The target is a DUF3887 domain-containing protein from Tenacibaculum.

Target sequence: MKVLYSSILVLFISFSVFSQSKEDYKSTLDLVKKAFNEKKSTLLHAKFDSKLQKELEAKAFAKSIDSLHDEKGNISTYELIMEDDKEKNYLVEFENGSMLIVLYLSPNGSISKFHIKDY

Starting nanobody, numbered sequentially along the chain: QVQLVESGGGLVQAGDSLRLACAASGITFSNYVMGWFRQAPGKEREYIARIYSSGDSAYYADSVKGRYTISRDNAKNTAYLQMNSLKPEDTANYYCAAVRLLRIYPDAEDFSYWGQGTQVTVSS

Computed backbone of the complex, before any changes:
Amino acid sequence: MKVLYSSILVLFISFSVFSQSKEDYKSTLDLVKKAFNEKKSTLLHAKFDSKLQKELEAKAFAKSIDSLHDEKGNISTYELIMEDDKEKNYLVEFENGSMLIVLYLSPNGSISKFHIKDY
Amino acid sequence: QVQLVESGGGLVQAGDSLRLACAASGITFSNYVMGWFRQAPGKEREYIARIYSSGDSAYYADSVKGRYTISRDNAKNTAYLQMNSLKPEDTANYYCAAVRLLRIYPDAEDFSYWGQGTQVTVSS
């Protein structure tokens, strides 16, 4: 009976940690889609860590995102297609084509890796 | 056809400054992110600087931060690399490269177009 309770407790802890991490990535991708489609990329940029914010300042980020929106249209769906311990790769469907979004979140929930590239 | 042509390389002394230029043709320059790379003999190519089309956001590798400044003149279709306080270890072939603005936070493998390079040699 004690061994069974310990196994159940470990399972619940593991499930909770996995569910929180998965929810954080879903929430972040939902923000990406919303910010992209509504041209509110400043809200997305605010989630970046300080290194990414320095490399591409909010105004320049918005220009890059607006250029992408002009070419590809709105994001319709995203799907996780590949991951490892360093990043997650999402296939993102736009009105006019597909692209990859590479994403990694720090433990505090900030975006520490973000790339949009050809699929 | 797209062409990127580097110029301004040469032989200089340690402590000198040098300005490289990268003239672009065959692209709408303002739609491109420009990058500078270098490759020293026997070493892997290093991604050293990147500048977005607006000109007010730049990336620098730690090895050159504080000494190098990337800039661009969209009216002249030209990117520049100002290199100050040069050291012998800065000796390399310097390459400019370009990628469409559609790549957000591009890394080295995202760059689509490359120049042929210009040699910078820094003697002690």

All structures and binding outcomes here are computed predictions rather than experimental measurements.

## Candidate 1: Leu102Tyr

Leu102, in the binder's CDR3, packs against the target's helical Leu68 and Glu71. With tyrosine, computed binding goes up sharply, and this becomes the template. The ring keeps those partners and reaches target Ser67 and Met99, while binder Leu101 picks up Lys63. Broader packing may help in this setting, though it need not explain so large a gain.

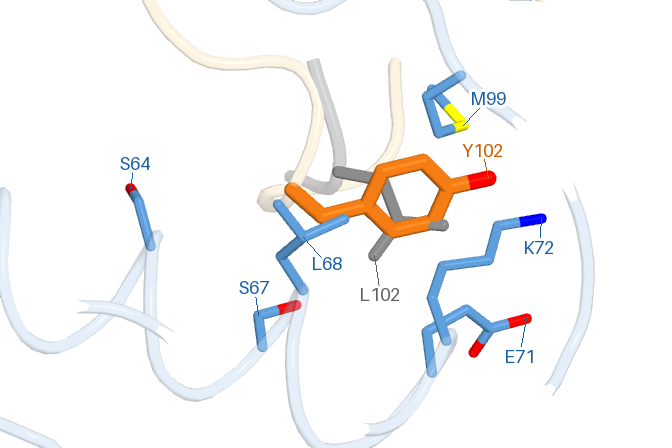
Leu102Tyr near target Ser67, Leu68, Glu71 and Met99, with the old side chain gray, the new one orange and target residues blue. The close-ups each come from a single predicted structure, whose polar contacts are dashed; the text goes by what most predictions agree on, which may be fewer bonds.

## Candidate 2: Arg50Asp

Arg50 in CDR2 forms a salt bridge with target Glu55. The replacement is predicted to destabilize the complex severely, so the template stays. No reliable binding geometry emerges, probably because attraction to the glutamate has become repulsion.

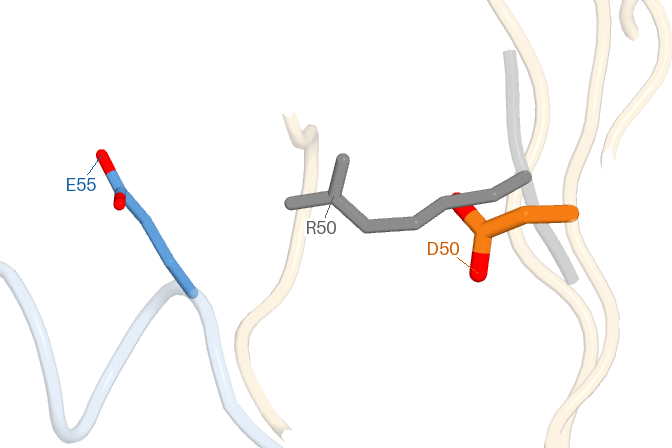
Arg50Asp beside target Glu55.

## Candidate 3: Tyr105Phe + Asp107Glu

In CDR3, Tyr105 sits among target Phe48, Leu52, Glu55, Leu56 and Phe114, hydrogen-bonding to the Leu52 backbone; Asp107 rests on target His115. The modelled interaction gets stronger, and both replacements enter the template. Phe105 keeps the hydrophobic partners and makes a backbone hydrogen bond to His115, while binder Glu107 and Asp110 gain salt bridges to Lys117. The greasy pocket may not need a hydroxyl, and the longer acid may reach the lysine more easily, but their contributions cannot be separated.

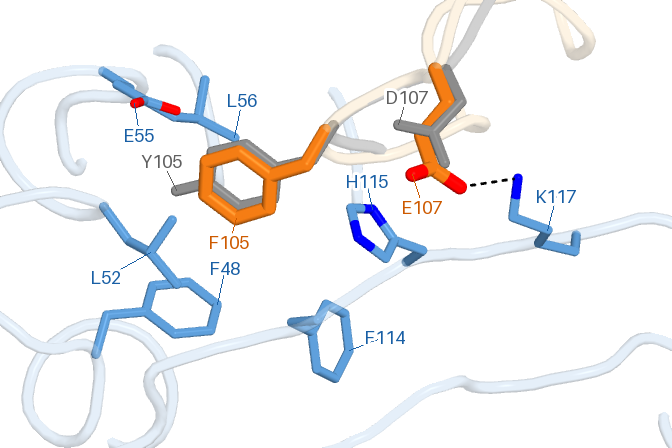
Tyr105Phe + Asp107Glu with target Phe48, Leu52, Leu56, Phe114, His115 and Lys117.

## Candidate 4: Tyr52Leu

The binder's Tyr52, in CDR2, lies against target Leu56. This candidate ranks far lower and is dropped. It cannot be placed on the target with confidence, suggesting that a broad ring covers Leu56, or supports its own loop, in a way leucine cannot.

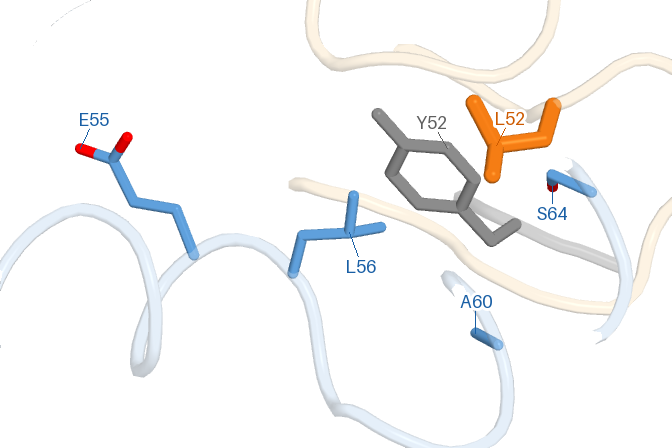
Tyr52Leu near target Glu55 and Leu56.

## Candidate 5: Ala58Arg + Ile104Ser

Ala58 in CDR2 only grazes target Glu55, whereas Ile104 in CDR3 nestles among target Phe61, Ser64, Phe114 and Ile116. The predicted effect is strongly negative, and neither replacement is kept. The pose becomes uncertain. Small, polar serine would leave a hydrophobic hollow unfilled, although the arginine may share the blame.

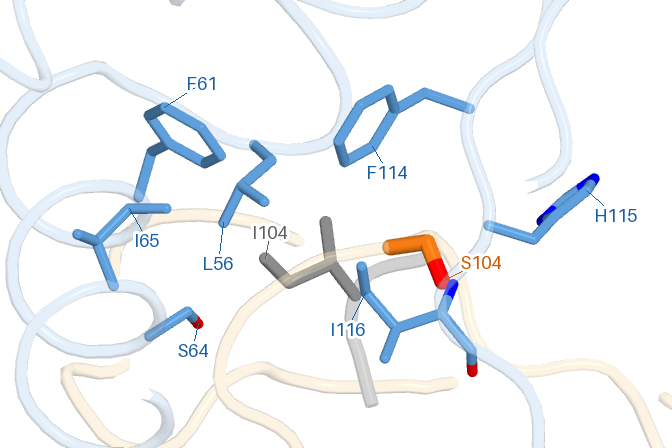
Ile104Ser laid onto the earlier design's pose, near target Phe61, Phe114 and Ile116.

## Candidate 6: Ile104Met + Glu107Ser

Ile104 fills that same hollow, and Glu107 touches target His115 and pairs with Lys117. Computed binding goes down steeply, leaving the template unchanged. Met104 gains target Ile65 but loses Phe114, and Ser107 finds no stable partner. A poorer fit, the lost salt bridge or both could be responsible.

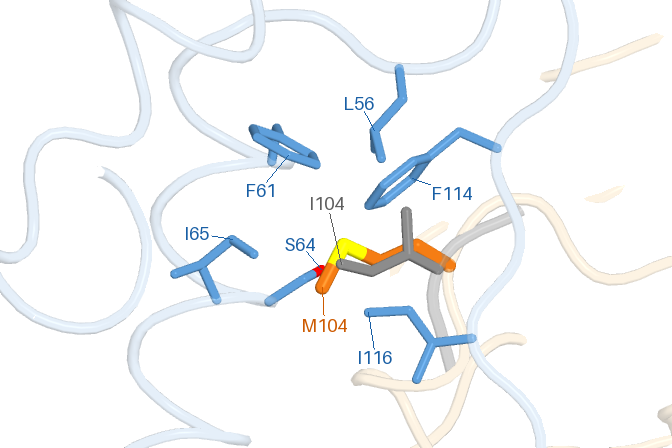
Ile104Met among target Phe61, Ile65, Phe114 and Ile116.

## Candidate 7: Ser57Pro + Phe105Ile

Ser57 in CDR2 touches target Leu56 and hydrogen-bonds to the Glu57 backbone; Phe105 occupies the pocket of target Phe48, Leu52, Leu56 and Phe114. The modelled interaction gets much weaker, and the pair is discarded. With no trustworthy pose, the reasons are conjecture: proline cannot donate a hydrogen bond, and isoleucine lacks the ring's reach.

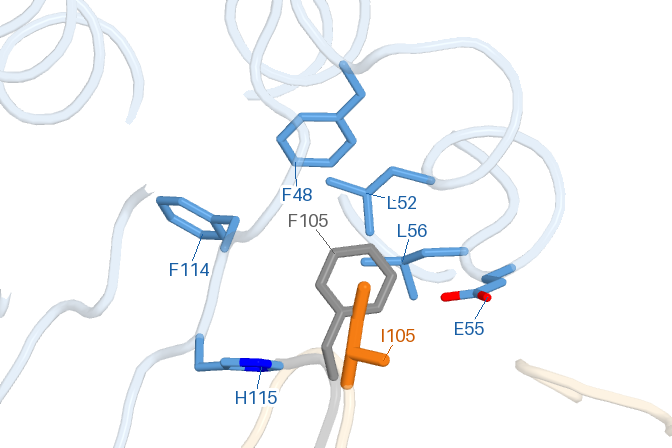
Phe105Ile with target Phe48, Leu52, Leu56 and Phe114.

## Candidate 8: Ile104Gln + Phe105Met

These CDR3 neighbors fill adjoining hydrophobic sites that share target Phe114. Replacing both is predicted to destabilize the complex greatly, so the template holds. No convincing docked arrangement remains. Burying a polar amide is probably costly, and flexible methionine may substitute poorly for a rigid ring.

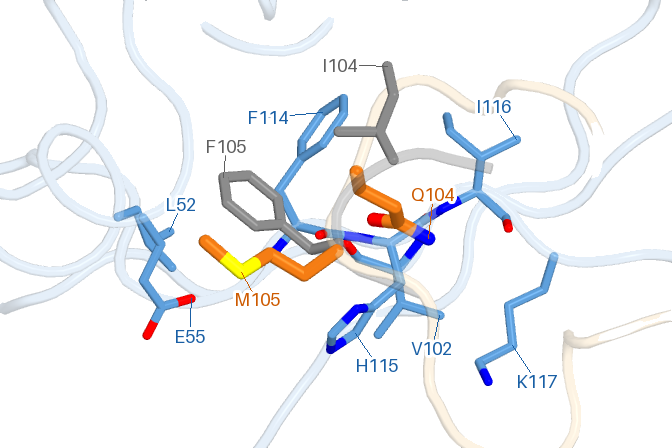
Ile104Gln + Phe105Met laid onto the earlier design's pose, near target Leu52, Phe114, His115 and Ile116.

## Candidate 9: Arg50Tyr + Arg100Asn

Arg50 in CDR2 and Arg100 in CDR3 form salt bridges with target Glu55 and Glu71, respectively. The candidate ranks lower and is not adopted. Tyr50 still packs against Glu55 and hydrogen-bonds to it, but Asn100 merely brushes target Ser67. Neutral contacts seem not to repay the loss of the charge pairs.

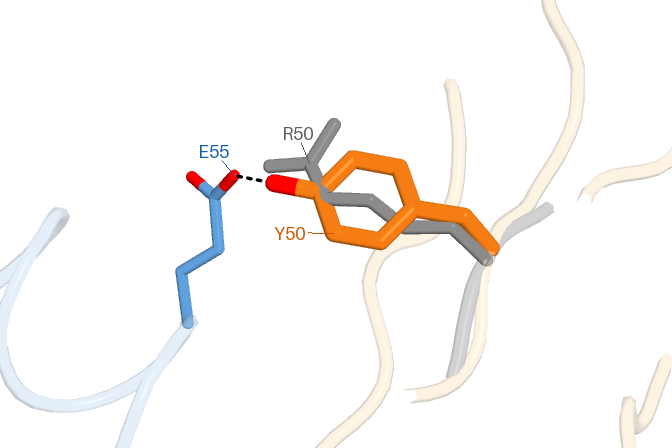
Arg50Tyr beside target Glu55.

## Candidate 10: Tyr102Val + Phe105Val

Tyr102 spans target Ser67, Leu68, Glu71 and Met99, while Phe105 sits in its pocket by target Phe48. Computed binding goes down a long way, and both aromatics stay in the template. The prediction settles on no dependable pose. Valine probably underfills the pocket at 105, though its effect at 102 is not isolated.

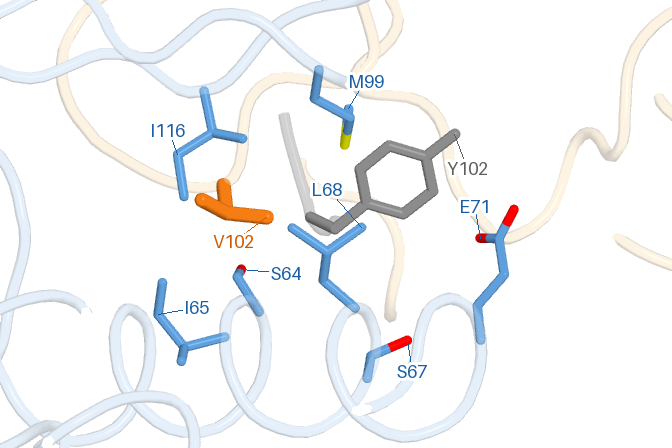
Tyr102Val near target Ser67, Leu68, Glu71 and Met99.

## Candidate 11: Ser54Leu + Arg103Tyr

Ser54 in CDR2 scarcely reaches target Ala60. Arg103 in CDR3 hydrogen-bonds to the target's Ile116 backbone, lies along Lys117 and forms a salt bridge with Asp118. The predicted effect is positive, and this is the new template. Leu54 packs on target Lys59, Ala60 and Lys63; Tyr103 covers Lys117 and Asp118, hydrogen-bonding to the latter. Backbone hydrogen bonds appear from binder Ser30 to Lys63 and Ile104 to Ile116, although Asp110 loses its salt bridge. Added packing at either site, including against the nonpolar stems of the lysines, may explain the gain.

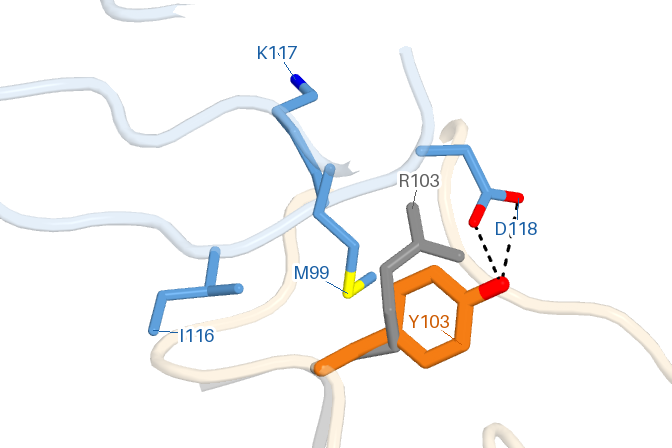
Arg103Tyr with target Ile116, Lys117 and Asp118.

## Candidate 12: Tyr102Leu

This reversal removes the ring contacting target Ser67, Leu68, Glu71 and Met99. Computed binding is essentially unchanged, and the template keeps tyrosine. Leucine holds all those partners except Ser67, and binder Tyr103 now also touches Met99. The improved surroundings may have made the ring dispensable.

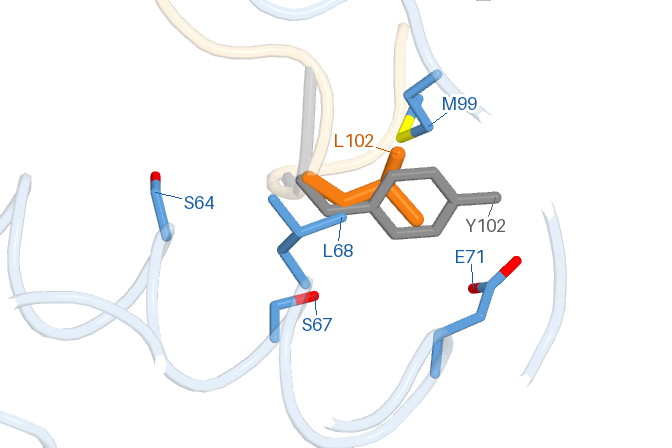
Tyr102Leu near target Ser67, Leu68, Glu71 and Met99.

## Candidate 13: Ala58Lys + Asp110Val

Ala58 lightly contacts target Lys54 and Glu55, and Asp110 in CDR3 leans on target Lys117. The candidate ranks about level with the template, which is retained. Lys58 hydrogen-bonds to Glu55 backbone to backbone, and Val110 still touches Lys117. Neither contact requires a charge, suggesting tolerant positions, unless opposing effects cancel.

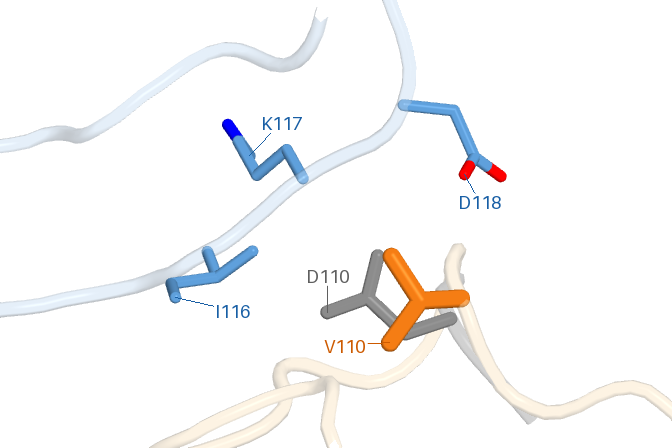
Asp110Val beside target Lys117.

## Candidate 14: Phe105Met + Asp110Tyr

Phe105 fills its hydrophobic pocket and makes a backbone hydrogen bond to target His115; Asp110 rests against target Lys117. The modelled interaction gets far weaker, so neither replacement is carried forward. The binder shifts, with Met105 leaving the pocket for target Lys113 and Tyr110 meeting His115. Loss of the aromatic anchor is a plausible cause, though the bulky tyrosine could contribute.

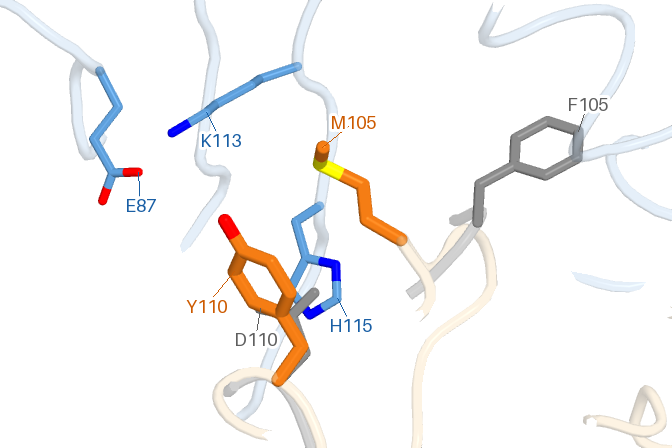
Phe105Met + Asp110Tyr near target Lys113 and His115, with the old binder laid onto the new pose.

## Candidate 15: Tyr102Glu

Tyr102 lies over target Ser67, Leu68 and Met99, and against acidic Glu71. The predicted effect is roughly neutral, and the template stands. Glu102 packs on Ser67 and Leu68 and hydrogen-bonds to Ser67, but approaches Glu71's like charge, and binder Arg100 loses its salt bridge there. The new hydrogen bond may offset some of that cost.

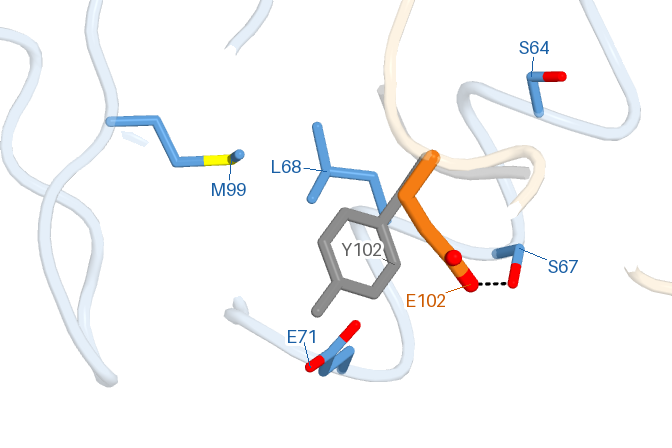
Tyr102Glu near target Ser67, Leu68 and Glu71.

## What the predictions favor

The best design is candidate 11, which carries Ser54Leu + Leu102Tyr + Arg103Tyr + Tyr105Phe + Asp107Glu and ranks far above the start, with a confidently predicted interface.

Final sequence: QVQLVESGGGLVQAGDSLRLACAASGITFSNYVMGWFRQAPGKEREYIARIYSLGDSAYYADSVKGRYTISRDNAKNTAYLQMNSLKPEDTANYYCAAVRLYYIFPEAEDFSYWGQGTQVTVSS

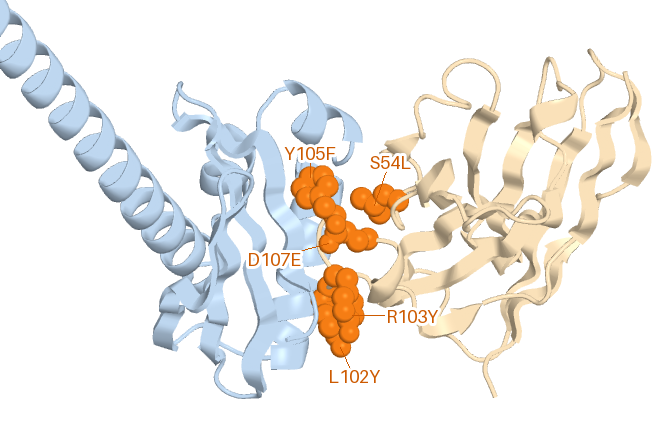
The whole final complex, with the target pale blue, the binder pale orange and side chains that differ from the start as orange spheres.

The predictions favor a hydrophobic CDR3 core: binder Ile104 against target Phe61, Phe114 and Ile116, and an aromatic ring at 105, preferably phenylalanine, among target Phe48, Leu52, Leu56 and Phe114. Every candidate that changes 104 or removes the ring at 105 ranks far lower, although each carries a second replacement.

In CDR2, they favor Arg50 opposite target Glu55 and aromatic Tyr52 on target Leu56; an acid at 50 and leucine at 52 are each predicted to be very damaging. Around the core, the preferred combination has binder Leu54 on the target's Lys59 to Lys63 stretch, Tyr103 over Lys117 and Asp118, and Glu107 paired with Lys117, though none is tested alone. Binder position 102, despite the early gain from tyrosine, accepts leucine or glutamate in the final template, and 58 and 110 also appear to allow some variation.